# Exploring a nanobody's interface with precorrin-6A synthase

Precorrin-6A synthase (deacetylating), here from Actinomycetes, is an enzyme of vitamin B12 biosynthesis. The site in question joins its N-terminal segment to a stretch of helix, loop and strand, mixing small nonpolar residues with charged ones.

The target sequence is: MIEPVEVRVVGFGMGPQHVTPEAAGALAGCDYALAVSKRDDDPLLAVRRAVCEAHGVELVVVPDPERDRSPGLDRAGYEGAVADWYAARLAAYRSVLTERGGVCAFLVWGDPSLYDGTIRIVRDLAVPYDVLPGISAPQMLAARHGIVLHDVGQPVHVTTARRLRADVAAGQRNVVVMLTGGVDLEGFEDWTIWWGANLGGAGERLVSGLVRDVVEDIGAARVAAKAEAGWVMDLFLLRAPVDGSDGSDGGDGGDAEGSDDGAA

The binder starts as this 116-residue nanobody: EVQLVESGGGLVQAGGSLRLSCAASGSISNVKGMGWYRQAPGKQRVVVASIDSDGETAYSNSVKGRFTISRDNAKNTVYLQMNSLKPEDTAVYYCWLQKGILKVYWGQGTQVTVSS

The predicted pose of the binder on its target:
């Protein structure tokens, strides 16, 4: 008798060293984990495999369905190809889950809440599920550079490279940029950047400074990270220059005395 | 402690309709989701439908377009409206409720039989 399917969406941070005790407890109750891969030598699959080995969980690998990427697709054809690909991927997951049953882990790089599609897929499977958080790439970025993502009392905006320029045009001045696909920082020469790649893993690289001073270093470091690890995942915090003429001087009394540990 | 009681099952002709109910009682705070699985004779228990705490629904491919899951929060009850029933829908239907971290409760099931 195959047990009914239940799913645990588990954020594992940047690798096995980041699996929290709560996530480890959730993994201990899983019968297997499921991942998709386009090919057998997928280096990102290797990280998931290491997590599974460290926690004694069988990893089931399913081939990722091909998506129609034909040149010349119009908007409707592109959207149809994405929908077909999603449906095929969902069907592949259902097939494994139906065959095996039991408690299945979905392993998510970093944390499931940040630009990840796993929760959406699991909701569409109509199964009971839980989400276990992980250390996110923005948290790792801040820790590695020894910074706080925001100044005291100021917001931080999490966005993507695709949206960066629109968000800055709309007034955002302190942005974490994910899903970079490479760095195009034209127009940001006077901004400060804290950049990181492959945080916590093979090929880890860090660069920070004024964009005009470090943009070439970032490009070189990104190439080096990919050469060392076989893959690259990078992100950065980008912060506008301080304008002393508008009274946003960091030396005024805007920082409340006796504020809790949130001022750190 | 949560108790789930299903009702509304029975015998129906193909093409007919049934509405299943599942009433939850006991410690029902922090409900993350509710749903239905079914088990046909000699088969495993499989997904039918779910409804999350924010009201979003999901369905298996075999029932999508024919079945509708809904919830009455005031009564702590989930419903499954089953239309255009087919003989392959014959199964014991189980309600489930997920509450808190890693805790799923199951009902005892209600039989649905669809005659050709």
């Amino acid at each position: 008798m195959i047990e009914p399917v239940e799913v645990r969406v588990v954020g594992f941070g940047m690798g096995p060293q980041h699996v929290t005790p709560e996530a480890a407890g959730a993994l201990a109750g899983c019968d297997y984990a499921l991942a998709v891969s386009k090919r057998d030598d997928d280096p990102l699959l290797a990280v998931r495999r290491a997590v599974c080995e460290a926690h004694g969980v069988e990893l089931v690998v399913v081939p990722d369905p091909e998506r129609d990427r034909s040149p010349g697709l119009d908007r409707a054809g592109y959207e149809g190809a994405v929908a077909d690909w999603y449906a095929a991927r969902l069907a592949a997951y259902r097939s494994v889950l139906t065959e095996r049953g039991g408690v299945c882990a979905f392993l998510v790089w970093g944390d499931p809440s940040l630009y990840d599609g796993t929760i959406r897929i699991v909701r569409d499977l109509a199964v009971p599920y839980d989400v276990l958080p992980g250390i996110s790439a923005p948290q790792m970025l801040a820790a590695r550079h020894g910074i706080v993502l925001h100044d005291v009392g100021q917001p931080v905006h999490v966005t993507t490279a695709r949206r960066l320029r629109a968000d800055v045009a709309a007034g955002q001045r302190n942005v974490v940029v994910m899903l970079t696909g490479g760095v195009d920082l034209e127009g940001f020469e006077d901004w400060t950047i804290w950049w990181g790649a492959n945080l916590g893993g093979a090929g880890e690289r860090l660069v920070s400074g004024l964009v005009r001073d470090v943009v070439e270093d970032i490009g070189a470091a990104r190439v080096a990270a990919k050469a060392e690890a076989g893959w690259v995942m990078d992100l950065f915090l980008l912060r506008a220059p301080v304008d002393g003429s508008d009274g946003s001087d960091g030396g005024d009394g805007g920082d409340a005395e006796g504020s809790d540990d949130g001022a750190a | 402690e949560v108790q789930l009681v299903e009702s509304g099952g029975g015998l129906v002709q193909a093409g007919g309709s049934l509405r299943l109910s599942c009433a939850a009682s006991g410690s029902i705070s922090n409900v993350k989701g509710m749903g239905w699985y079914r088990q046909a004779p000699g088969k495993q228990r499989v997904v039918v439908a779910s409804i999350d705490s924010d009201g979003e629904t999901a369905y298996s491919n075999s029932v999508k377009g024919r079945f509708t899951i809904s919830r009455d929060n005031a009564k702590n009850t989930v419903y499954l409206q089953m239309n255009s029933l087919k003989p392959e829908d014959t199964a014991v239907y189980y309600c489930w409720l997920q509450k808190g971290i890693l805790k799923v409760y199951w009902g005892q099931g209600t039989q649905v039989t669809v005659s050709s």

Numbering runs sequentially along each chain, without an antibody scheme. All structures and outcomes here are computed rather than measured.

Initially, the nanobody's framework covers target P4, its CDR2 loop faces target R123 and A126, and its CDR3 loop follows target V127 to D130. Each variant is compared with the parent sequence, the best design up to that point.

## V104N

Should we worry that V104N harms binding? Yes, binding is predicted to worsen sharply.

In CDR3, V104 rests against target E6 and P128. With asparagine there, the nanobody has no reliable modelled position. A polar amide probably makes a poor partner for the proline's nonpolar ring.

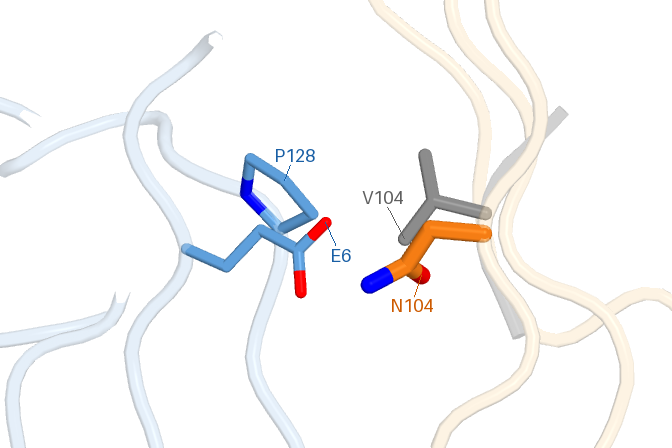
V104N beside target E6 and P128, with the old side chain gray, the new one orange and target residues blue. These views use one predicted model apiece and draw its polar contacts as dashes; the text follows the consensus of the predictions, so the two can differ.

## Y59V+V104I

Does Y59V+V104I improve, impair or maintain binding? It likely impairs it severely.

Y59 in CDR2 hydrogen bonds through its backbone to target R94, while V104I enlarges the side chain against target E6 and P128. The complex becomes too uncertain to read new contacts from, and either change could be responsible.

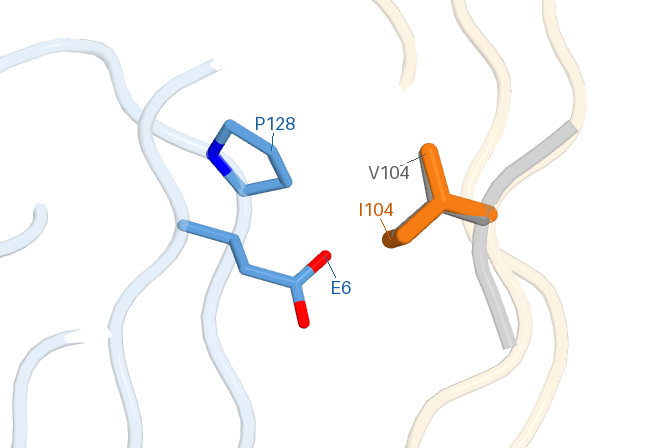
V104I with target E6 and P128.

## L102F+V104Y

With L102F+V104Y, is binding tightened or loosened? Loosened, according to the prediction.

Both CDR3 rings keep their predecessors' packing: F102 against target R8, A26 and D130, and Y104 against target E6 and P128. Y104 adds a hydrogen bond to target D130, but position 102 loses its backbone bond to that residue, and binder W96 leaves target V127. The extra bulk may shift how the loop sits.

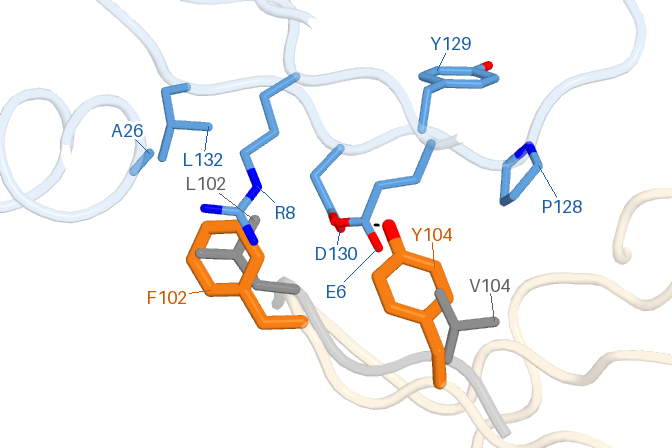
L102F+V104Y among target E6, R8, A26, P128 and D130.

## S50I+D54Q

What does S50I+D54Q do to binding? Predicted binding is greatly impaired.

In CDR2, little S50 touches target A126, and D54 forms a salt bridge with target R123. The variant cannot be placed with confidence. Crowding by the branched isoleucine and loss of the negative charge are both plausible causes.

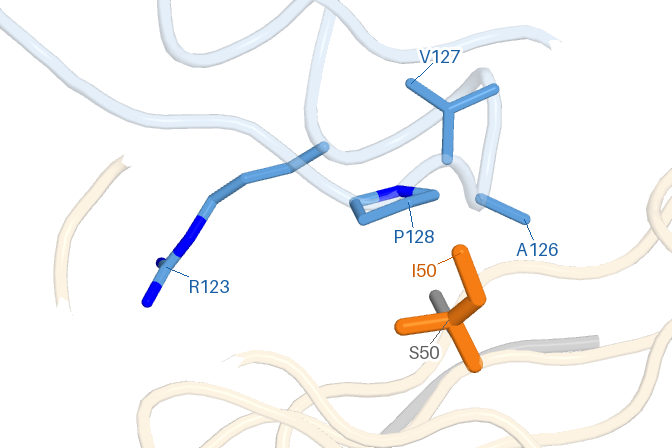
S50I laid onto the parent's pose, near target R123, A126 and V127.

## S50M+D54Y

Does S50M+D54Y gain or lose affinity? It is predicted to lose affinity.

M50 still meets target A126, but Y54 gives up the salt bridge to target R123 and finds no lasting partner. That lost pairing is a reasonable explanation, though methionine's size may also matter.

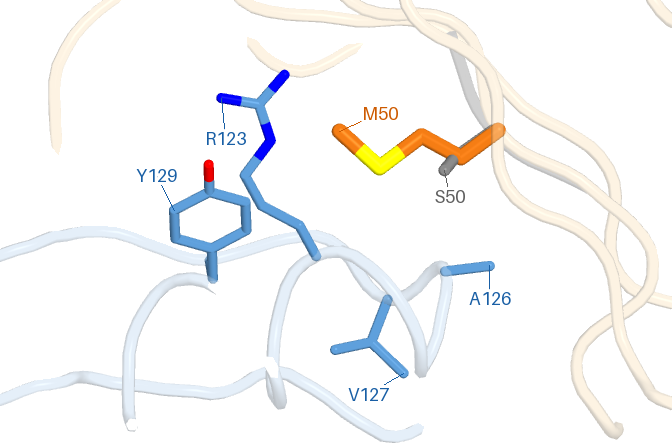
S50M near target R123, A126, V127 and Y129.

## L102K

Is L102K cause for concern? Yes, binding is expected to weaken.

Lysine keeps leucine's packing against target R8 and A26 and its backbone bond to target D130, and adds a hydrogen bond to the backbone of target G25. However, it brings a positive charge close to target R8, and the repulsion may outweigh that gain.

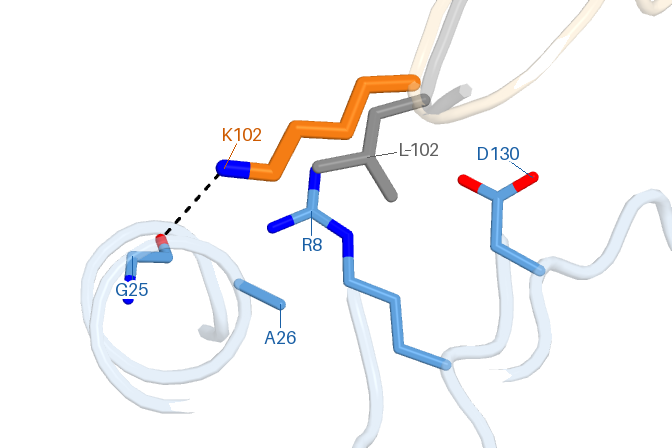
L102K with target R8, G25, A26 and D130.

## S50P

Would S50P help binding, hurt it or leave it alone? It likely hurts it badly.

Serine lies against target A126, whereas the proline variant yields no dependable complex. Proline restricts the backbone and removes its amide hydrogen, so it may distort the strand at the start of CDR2.

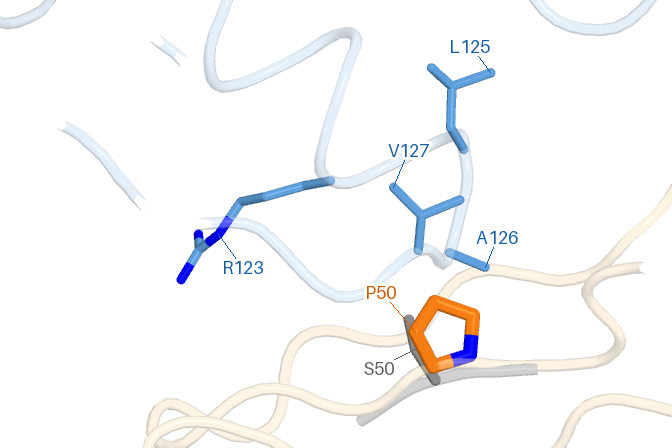
S50P overlaid on the parent's pose, beside target R123, L125, A126 and V127.

## I101L

Does I101L tighten or loosen the grip? It tightens it, by the look of the prediction.

Isoleucine at this CDR3 position only grazes target E22 and D130. Leucine settles against both and reaches target L132 as well. The two residues are the same size, so branching farther from the backbone seems to give a better fit. I101L joins the parent sequence.

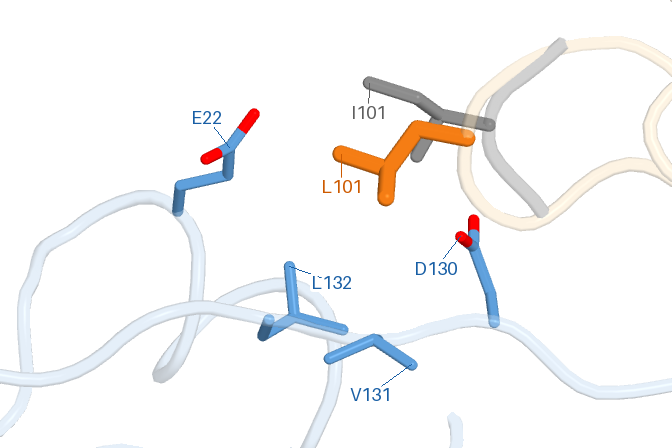
I101L with target E22, D130, V131 and L132.

## Q98F+L101I

How does binding fare with Q98F+L101I? It is predicted to suffer greatly.

Q98 in CDR3 lies against target Y129 and hydrogen bonds to its backbone, which a phenylalanine side chain cannot do. L101I also undoes the previous gain. No trustworthy arrangement emerges, and both changes may contribute.

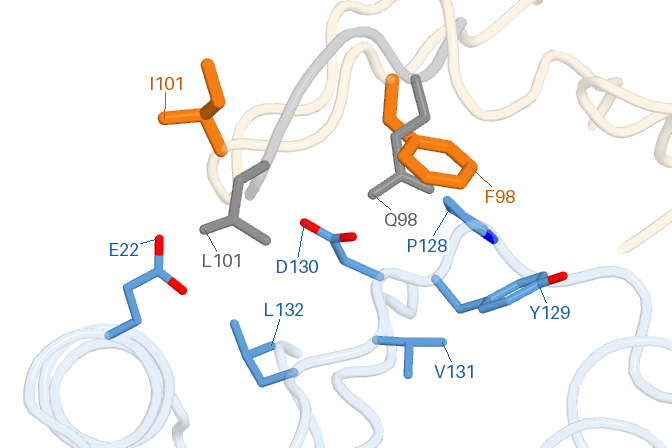
Q98F+L101I near target E22, Y129, D130 and L132.

## E56Y+L102Q

Is affinity gained or lost with E56Y+L102Q? Predicted affinity is gained.

In CDR2, E56 forms salt bridges with target R120 and R123. Tyrosine trades these for packing against target R123 and a hydrogen bond to target D124. Q102 retains the contact with target R8 and the backbone bond to target D130, but leaves target A126. This variant alone cannot divide the credit, and both changes enter the parent sequence.

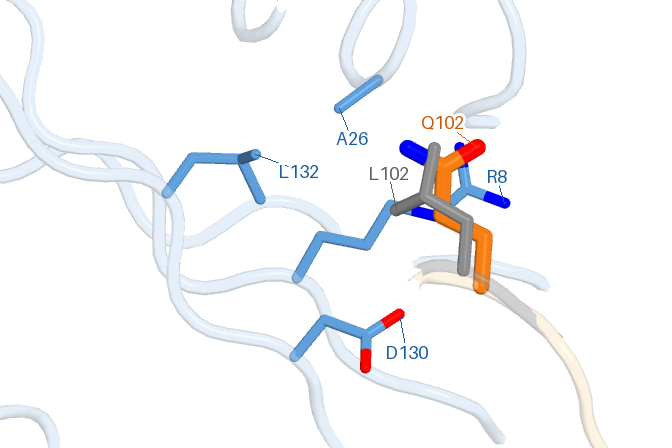
L102Q with target R8, A26, D130 and L132.

## Y56R+L101K

Could Y56R+L101K spoil binding? Yes, the predicted loss is large.

Each new residue makes a salt bridge, R56 with target D124 and K101 with target E22. Yet R56 also sits near the positive target R120 and R123, K101 abandons leucine's packing, and binder Q98 loses its hydrogen bond to target D130. The new pairings apparently cannot cover those costs.

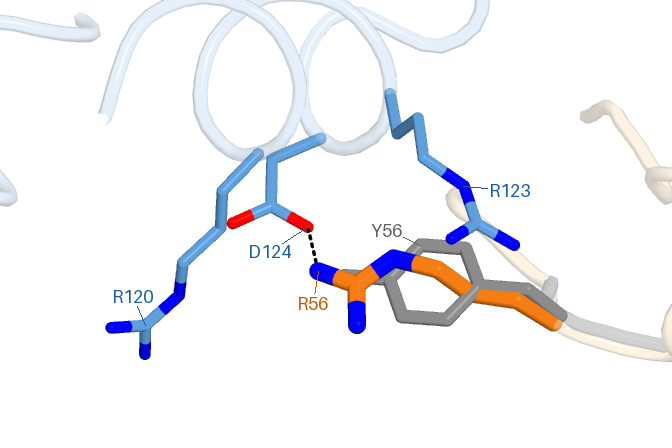
Y56R among target R120, R123 and D124.

## Y56E

Does Y56E strengthen, weaken or preserve binding? It likely weakens it considerably.

Glutamate restores a salt bridge to target R123 but gives up the ring's packing there and the hydrogen bond to target D124. This reversal isolates tyrosine's value. A neutral ring with a hydroxyl probably suits a patch of mixed charge better than an acid does.

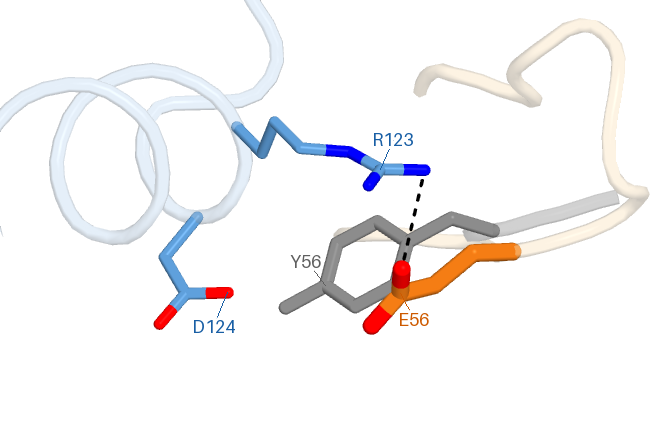
Y56E beside target R123 and D124.

## D52Y+L101V

Is binding tighter or looser with D52Y+L101V? Seemingly neither, as the prediction is about the same.

D52 in CDR2 has a salt bridge to target R123 and a hydrogen bond to target Y129. Tyrosine instead leans on both and bonds to the backbones of target R123 and V127. The shorter V101 merely brushes target D130. A gain at one position may offset a loss at the other, and the parent sequence stays as it is.

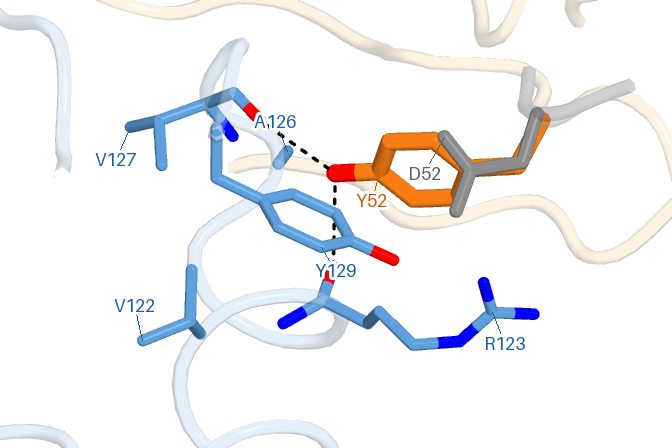
D52Y with target R123, V127 and Y129.

## Y56E+L101F

What is the outcome of Y56E+L101F? Modelled binding is much poorer.

E56 again replaces tyrosine's contacts with a salt bridge to target R123. F101 touches target D130 and L132 but misses target E22, and binder D52 loses its hydrogen bond to target Y129. Since Y56E is very costly alone, this says little about phenylalanine.

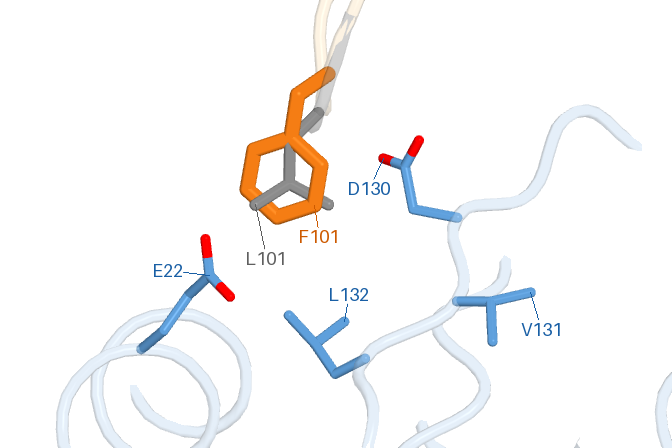
L101F near target E22, D130, V131 and L132.

## W96I+Q98Y

Does W96I+Q98Y raise or lower affinity? Computed affinity falls steeply.

W96 in CDR3 spans target V127 and P128, while isoleucine reaches only the proline. Y98 also touches just that proline, losing glutamine's hydrogen bonds to target D130 and the backbone of target Y129. Together they appear to weaken the loop's hold on this stretch.

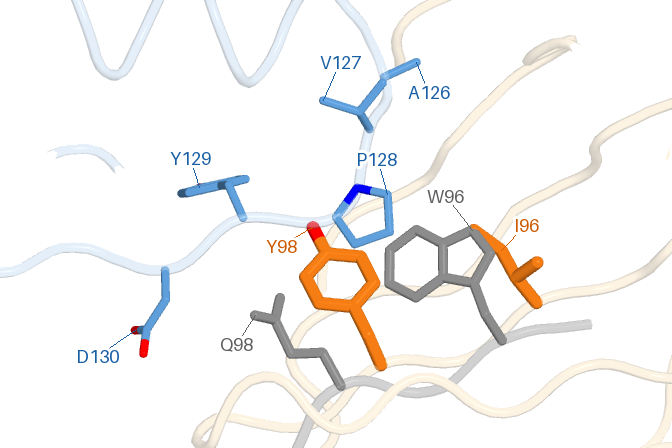
W96I+Q98Y along target A126 to D130.

## A58W+Q102D

Should A58W+Q102D worry us? Yes, binding is predicted to be far worse.

A58 in CDR2 fits against target D124 and A126, where tryptophan may lack room. Q102D puts an acid near target R8, but also near the negative target D130. With no convincing complex to inspect, crowding and repulsion remain guesses.

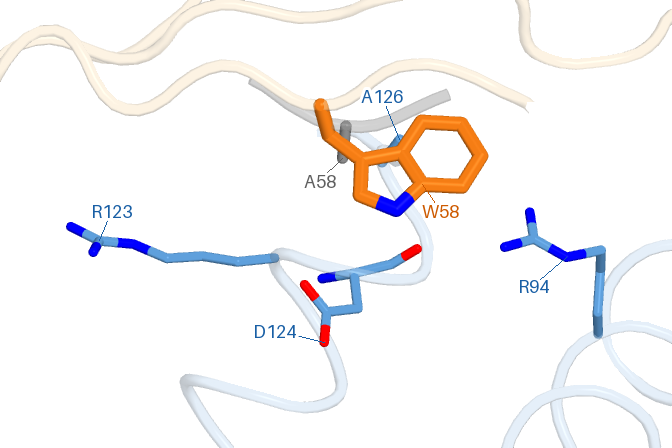
A58W with target R94, R123, D124 and A126.

## Q98R+G100M

Does Q98R+G100M improve, impair or maintain binding? It likely improves it.

R98 keeps glutamine's packing against target P128 and Y129 and replaces its hydrogen bonds with salt bridges to target E6 and D130. Nearby in CDR3, M100 only skims target D130, as glycine does. Binder D52 gains packing against target Y129, while binder L101 leaves target D130. Arginine bridging the acids is a plausible explanation, but neither change is tested alone. Both are kept.

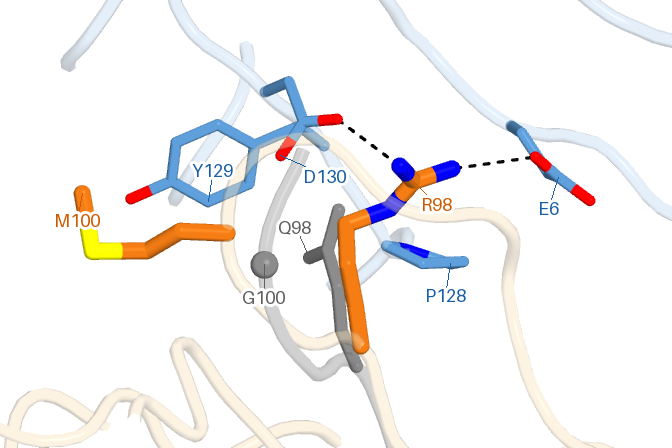
Q98R+G100M with target E6, P128, Y129 and D130.

## E56Y+Q98R+G100M+I101L+L102Q

The best design overall combines these changes. It has a confidently modelled interface and is predicted to bind far better than the starting nanobody.

Its sequence is: EVQLVESGGGLVQAGGSLRLSCAASGSISNVKGMGWYRQAPGKQRVVVASIDSDGYTAYSNSVKGRFTISRDNAKNTVYLQMNSLKPEDTAVYYCWLRKMLQKVYWGQGTQVTVSS

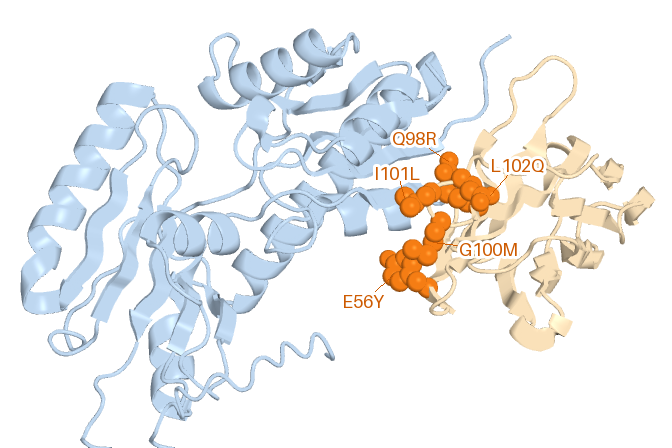
The whole final complex, with the target pale blue, the binder pale orange and side chains that differ from the start as orange spheres.

## What this target wants from a binder

The predictions favor nonpolar cover for the target's prolines. Binder Y37, R45 and W106 lie over target P4, while binder Y37, W96 and V104 meet target P128. Valine is the safest choice at 104, where asparagine is costly alone and larger residues appear only in losing pairs.

In CDR2, they favor small residues at 50 and 58 against target A126, although the evidence on size comes from paired changes. Tyrosine at 56 suits target R123 and D124. Aspartates at 52 and 54 pair with target R123, though tyrosine at 52 is tolerated alongside L101V.

In CDR3, they favor leucine over isoleucine at 101, near target E22, and arginine at 98 between target E6 and D130, at least in the company of M100. The separate value of binder M100 and Q102 is unknown.

They disfavor proline at 50, lysine at 102 and glutamate at 56, and paired changes cast doubt on arginine at 56 and aromatic rings at 98. On this surface, a charged side chain seems to need compatible neighbors as well as a salt bridge partner.